# Side-chain changes in a minibinder against a PilZ domain-containing protein

The target is a PilZ domain-containing protein from Alphaproteobacteria.

Target sequence: MFNISKFTNPSASTQPLERRMAPRRNTYIEAEISFEKTRLPCIIRDVSEGGAKLEVAKVAGIPNLFQLHAPGHQPQACRVAWRAIREMGVAYLDVD

Starting minibinder sequence: SPNERQIKKLNAQLEAAQKEAEKNPSPAIEKKIETLRAQIGEVIEQEARERRQQRQLRRALKAQ

In silico complex, binder last:
Amino acid sequence: MFNISKFTNPSASTQPLERRMAPRRNTYIEAEISFEKTRLPCIIRDVSEGGAKLEVAKVAGIPNLFQLHAPGHQPQACRVAWRAIREMGVAYLDVD
Amino acid sequence: SPNERQIKKLNAQLEAAQKEAEKNPSPAIEKKIETLRAQIGEVIEQEARERRQQRQLRRALKAQ
Repeated sequence: MFNISKFTNPSASTQPLERRMAPRRNTYIEAEISFEKTRLPCIIRDVSEGGAKLEVAKVAGIPNLFQLHAPGHQPQACRVAWRAIREMGVAYLDVD
Repeated sequence: SPNERQIKKLNAQLEAAQKEAEKNPSPAIEKKIETLRAQIGEVIEQEARERRQQRQLRRALKAQ
């Protein structure tokens, strides 16, 4: 499971309360997705406790289940929640 | 699961809205698409909160 705090590294400065109330963050993290023997680049644009928005060159051909590989994190299993042409929303799959 | 069923229903509406936007682009249909994606996101986040609460309960019970 992704630890959202790693992507949003805490600032030492005081911040408005809004940042602590909303776990969703705009990001620009270069990453990859993998399924079977395919690896494709993506950009993680929006992260939260439950999921993320991913930009890719095209969503067509990407299966509903895949692994997300972000720098400094273990691979994260994901399920596609919605699809557009060059972006998709994903939910993290948890293991108990 | 109830959350997966709700996401499936919302996705069906989203797919219909995306098809309509391809035929008849408008600010109104784009706002509908944005709203549906946000609604799917809220279900995903509620499910994540529920899982976190269950993990916290399990840890508390093991500490007894």

All structures and effects on binding described here, however believable, were computed rather than measured.

## Round 1: Q18D and R52N

In the binder's first helix, Gln18 hydrogen-bonded to the backbone of target Arg83, while in the second, Arg52 lay against target Glu49 and formed a salt bridge with it. Replacing them with aspartate and asparagine was predicted to be severely damaging. Asp18 only grazed Arg83, and Asn52 had no stable partner. Both side chains were probably too short, and asparagine also lacked the charge to pair with a glutamate.

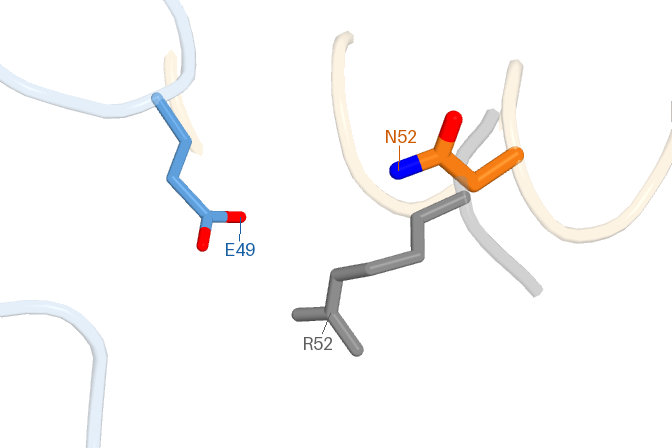
R52N beside target Glu49, with the old side chain in gray, the new one in orange and target residues in blue. Here and below, any dashes link polar atoms that lie close in one sampled model; only those that persist from model to model count as bonds in the text.

## Round 2: G41E and E45R

Both changes fell in the second helix, where Gly41 scarcely reached target Arg24 and Glu45 hydrogen-bonded to target Ser48 and the backbone of Gly50. Computed binding went down. Glu41 gained a hydrogen bond to target Trp82, but Arg45 merely rested against Ser48, and binder Arg52 stopped packing against target Glu49. Losing the acidic group at position 45 may have outweighed the new bond, although the changes were not separated.

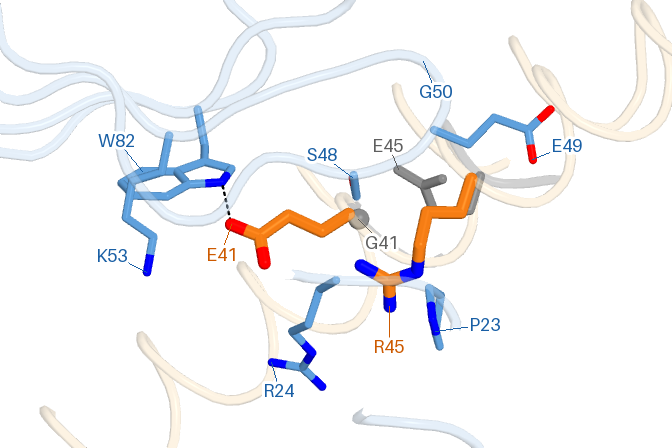
E45R and G41E among target residues including Arg24, Ser48, Gly50 and Trp82.

## Round 3: I7V and I40G

Ile7, in the first helix, brushed target Ala81, and Ile40, in the second, packed against target Trp82. Shrinking both was predicted to be highly damaging, and the binder could no longer be placed reliably. I40G seemed the likelier cause, since glycine offers no side chain to cover the tryptophan ring and tends to destabilize helices.

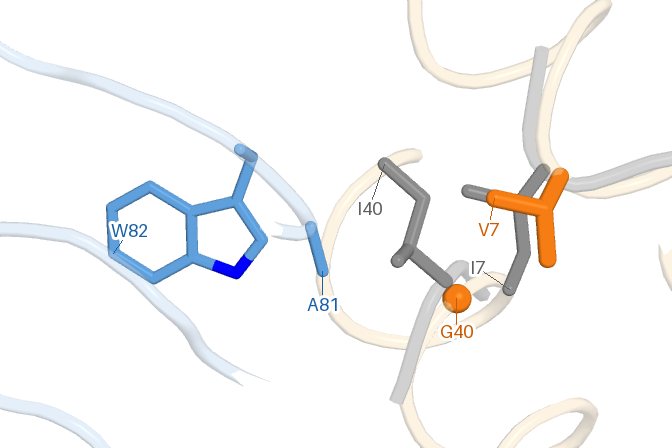
I7V and I40G near target Ala81 and Trp82, with the variant superimposed on the earlier design's pose.

## Round 4: R52Q

This round altered only Arg52, the binder's salt-bridge partner for target Glu49. With glutamine there, computed binding fell sharply. Gln52 made no lasting contact, and binder Ala48 also came away from Glu49. A neutral amide had now fared poorly at two lengths, suggesting that this site needed arginine's positive charge, its reach, or both.

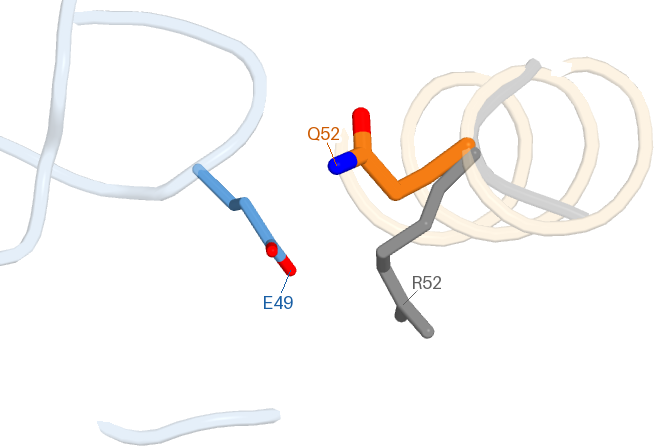
R52Q next to target Glu49.

## Round 5: I40V and A48L

Binder Ile40, which lay on target Trp82, was shortened, while binder Ala48, which lay on target Glu49, was enlarged. The pair was predicted to do major damage, and no dependable binding pose emerged. Valine may have covered the ring less well, or leucine may have crowded the target loop around Glu49.

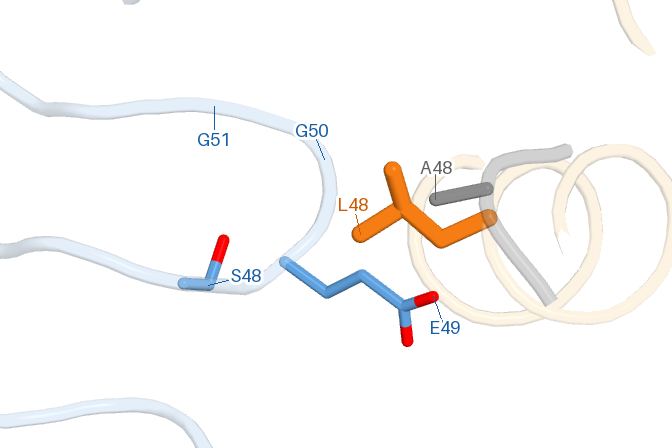
A48L against the target's Ser48 to Gly51, with the variant overlaid on the earlier design's pose.

## Round 6: A48I and R55K

Binder Ala48, against target Glu49, became isoleucine, and Arg55, which was salt-bridged to target Asp94 farther along the second helix, became lysine. Computed binding dropped steeply, and the binder's placement was again uncertain. Because lysine kept the charge, added bulk at position 48 was a plausible cause, though a need for arginine at 55 could not be excluded.

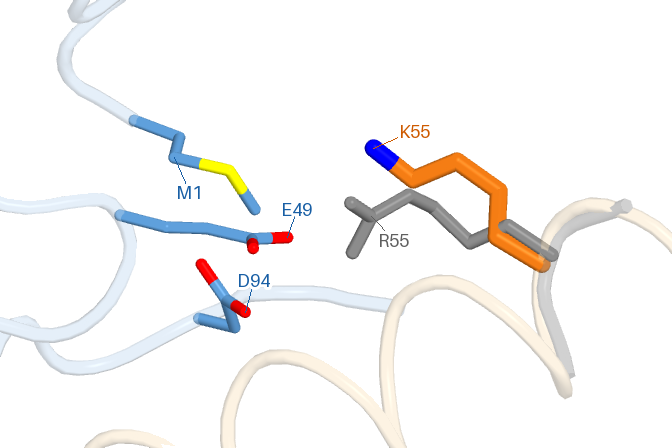
R55K near target Met1, Glu49 and Asp94, with the variant superimposed on the earlier design's pose.

## Round 7: E45K

A single change reversed the charge of binder Glu45, which hydrogen-bonded to target Ser48 and the Gly50 backbone. It was predicted to be severely damaging and left no credible pose. Lysine's amino group cannot accept hydrogen bonds as a carboxylate does, and it would bring positive charge near target Arg24. The same reasoning fitted the arginine tried in round 2.

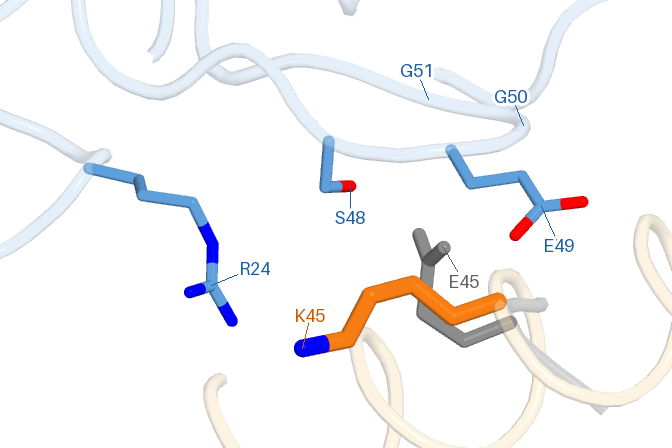
E45K with target Arg24 and the stretch from Ser48 to Gly51.

## Round 8: R37K

Arg37, in the binder's second helix, packed against target Trp82 and formed a salt bridge with Glu87. Lysine in its place was predicted to be advantageous, and the variant became the best design so far. Lys37 kept both interactions, so the contacts did not explain the gain. Like arginine, it offered a hydrocarbon stem for the ring and a positive tip for the acid.

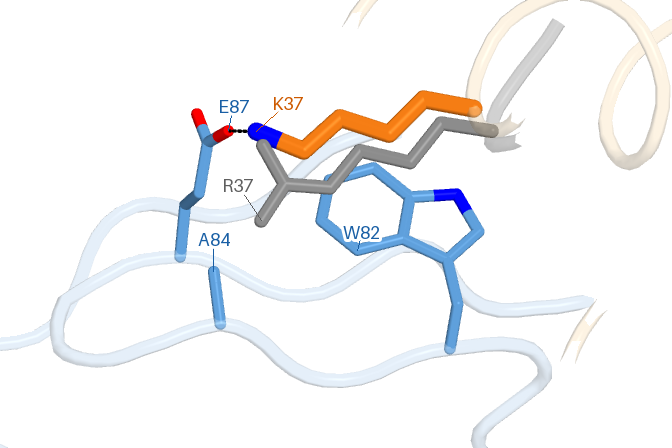
R37K beside target Trp82, Ala84 and Glu87.

## Round 9: R49M and R51M

In the design carrying Lys37, binder Arg49 only skimmed target Glu49, and binder Arg51, originally paired with target Asp94, lightly touched Tyr92. Computed binding went down when both became methionine. Met49 packed against target Met21 and Met51 against Val95, while binder Ala48 lost its contact with target Glu49. The new hydrophobic contacts apparently did not make up for removing positive charge near an acidic surface.

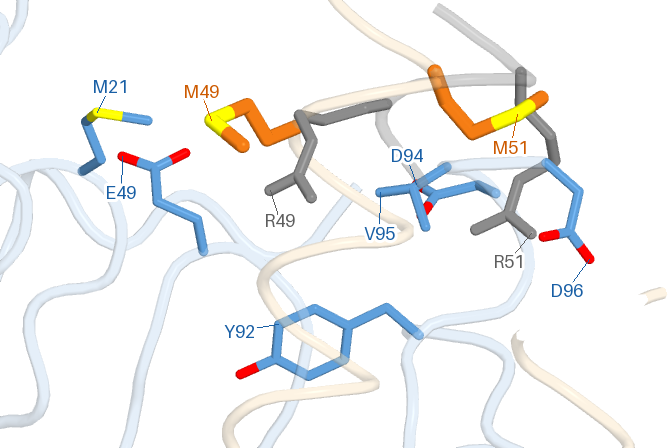
R51M and R49M with target residues including Met21, Glu49, Asp94 and Val95.

## Round 10: G41D and I44V

Binder Gly41 made only marginal contact with target Arg24, whereas Ile44, a helical turn away, packed against target Gly50, Ala81 and Ala91. Together, aspartate at 41 and valine at 44 raised computed binding, and both joined Lys37 in the best design so far.

Asp41 packed against Arg24 and hydrogen-bonded to target Trp82. Val44 retained Gly50 and Ala91, while binder Ile40 picked up Ala81. Salt bridges also formed between binder Glu45 and target Arg24, and between binder Arg55 and target Asp94. The smaller valine may have let the helix settle while aspartate added a polar anchor, but neither change was tested alone.

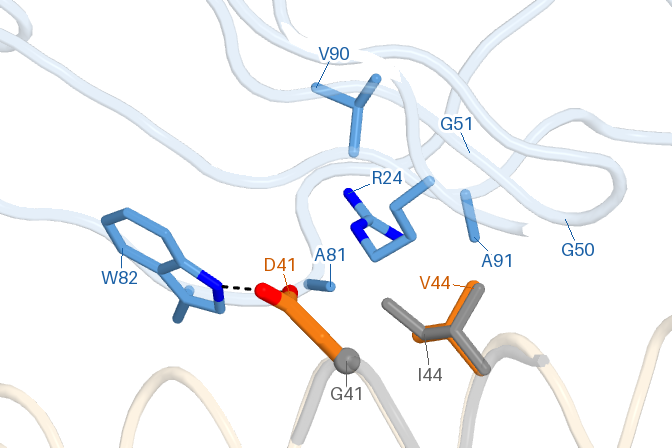
I44V and G41D among target residues including Arg24, Gly50, Ala81, Trp82 and Ala91.

## Round 11: N11L and E45A

Asn11, in the binder's first helix, hydrogen-bonded to the backbone of target Ala81 and touched Trp82. Binder Glu45 now engaged target Arg24, Ser48 and Gly50. Exchanging both for nonpolar residues was predicted to be damaging.

Leu11 stayed on Trp82 without the hydrogen bond, and Ala45 barely reached Ser48. Binder Ile40, Asp41 and Val44 also lost their packing against Ala81, Arg24 and Gly50, respectively, which suggested that the polar bonds had helped seat the neighboring side chains.

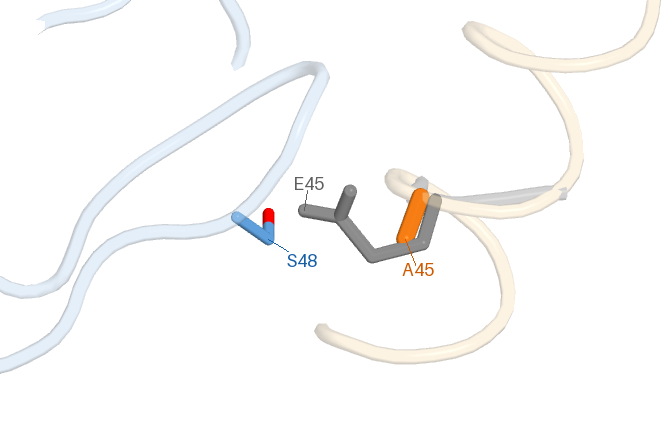
E45A near target Ser48, with the old binder superimposed on the new pose.

## Round 12: K37V and V44N

Binder Lys37 spanned target Trp82 and Glu87, and Val44 sat on target Gly50 and Ala91. With valine at 37 and asparagine at 44, computed binding went down markedly. Val37 kept the ring contact but could not form the salt bridge. Asn44 touched Ala91 and hydrogen-bonded to target Arg79, but left Gly50.

Binder Glu34 was no longer close to the like-charged Glu87, yet that relief was not enough. The lost salt bridge and a polar group on a largely nonpolar patch could each have contributed.

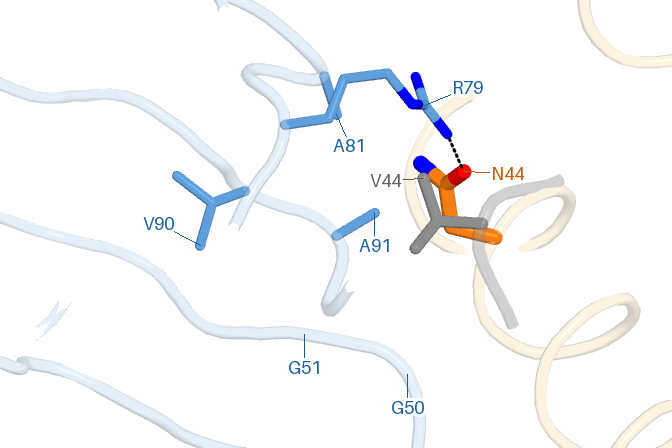
V44N with target residues including Gly50, Arg79 and Ala91.

## Round 13: A48K

Binder Ala48, resting on target Glu49, was changed to lysine alone. The substitution was predicted to be damaging, even though Lys48 packed against target Gly50 and formed a salt bridge with Asp94, and binder Arg55 gained one with Asp96. These contacts did not account for the decline. Taken with the leucine and isoleucine variants, the result hinted that a small residue suited this close approach to the target loop.

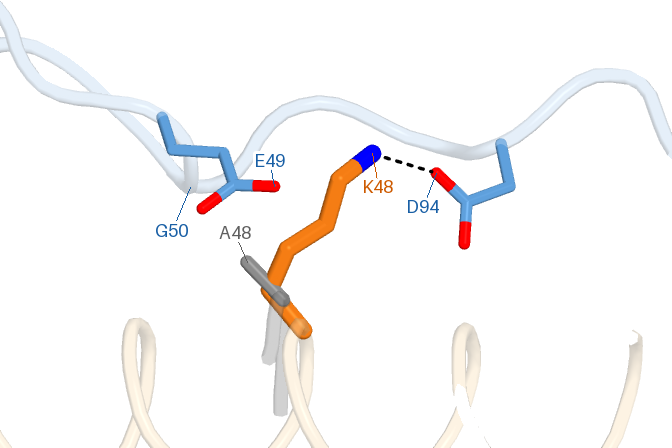
A48K beside target Glu49, Gly50 and Asp94.

## Round 14: K37M and I40F

Both binder residues lay against target Trp82, with Lys37 also pairing with Glu87 and Ile40 also touching Ala81. A large fall in computed binding followed their replacement by methionine and phenylalanine, and the complex could not be modelled with confidence. Methionine removed the charge, as valine had, and phenylalanine may have been too bulky for the space that isoleucine filled.

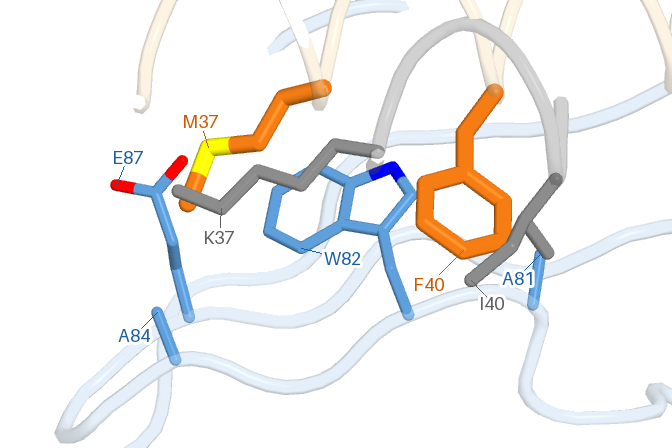
K37M and I40F near target Ala81, Trp82, Ala84 and Glu87.

## Round 15: V44M and R49K

Binder Val44 packed against target Gly50 and Ala91, while binder Arg49 hardly touched target Glu49. Methionine and lysine at these positions were predicted to be strongly damaging. Met44 lay on target Val90 and Ala91 and no longer on Gly50, Lys49 found no steady partner, and binder Ala48 lost Glu49. Since Arg49 had made so little contact, the likelier explanation was that the longer methionine shifted the helix off the target loop.

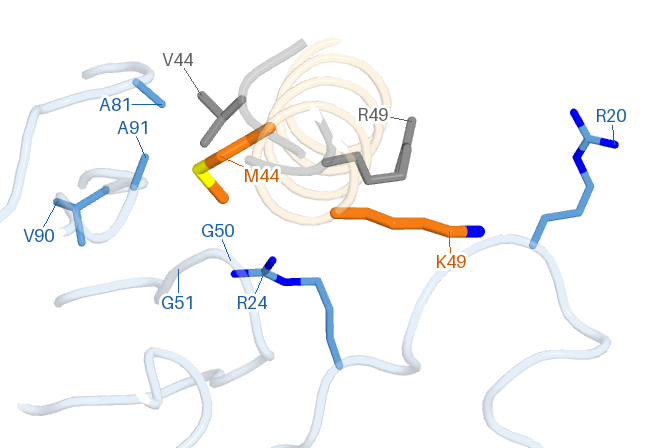
V44M and R49K with target residues including Arg24, Gly50, Val90 and Ala91.

## Round 16: R49L and R58K

These binder arginines made only faint contacts, Arg49 with target Glu49 and Arg58 with target Asp96. The changes were predicted to be tolerated, with essentially no shift in computed binding, and were not carried forward. Leu49 packed against target Arg19, and Lys58 had no consistent contact. Both positions appeared peripheral, which pointed tentatively to R51M as the costlier change in round 9.

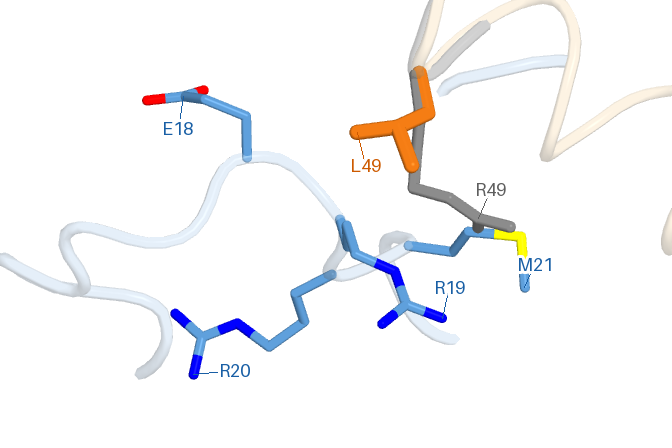
R49L near the target's Glu18 to Met21, with the old binder overlaid on the new pose.

## The final design and what the predictions favor

The best design overall came from round 10 and carried R37K, G41D and I44V. Its interface was modelled with confidence, and its predicted binding was far better than that of the starting design.

Final sequence: SPNERQIKKLNAQLEAAQKEAEKNPSPAIEKKIETLKAQIDEVVEQEARERRQQRQLRRALKAQ

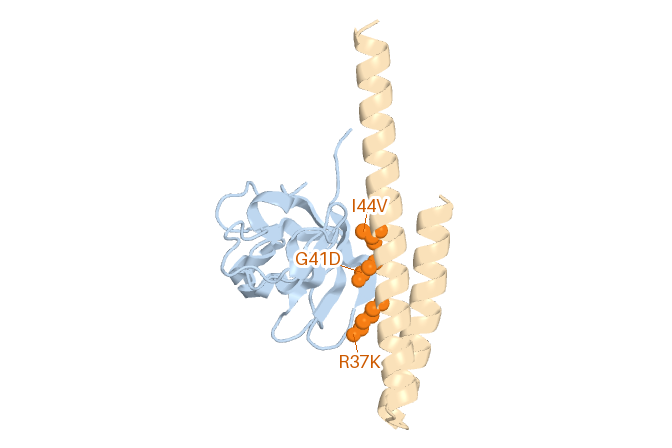
The final complex, with the target in pale blue, the binder in pale orange and side chains that differ from the start as orange spheres.

The predictions favored closely fitted side chains around target Trp82, Ala81, Gly50 and Ala91. On the binder, this meant lysine at 37, which also reached target Glu87, isoleucine at 40 and valine at 44. Asn11 and Gln18 bonded to the target backbone, and Leu14 added to the cover of Trp82. Of these positions, only 37 was changed in isolation.

Around that core, the favored design placed acids at binder positions 41 and 45, facing target Arg24, with Glu45 also bonding to Ser48 and Gly50. A small alanine at binder position 48 and an arginine at 52 met target Glu49, while Arg51 and Arg55 paired with target Asp94. Single changes argued most directly against lysine at 45, lysine at 48 and glutamine at 52. Paired changes added caution about removing the charge at 37, resizing Ile40, and putting asparagine or methionine at 44. Positions 49 and 58 appeared more permissive, and extra contacts alone were no assurance of better computed binding.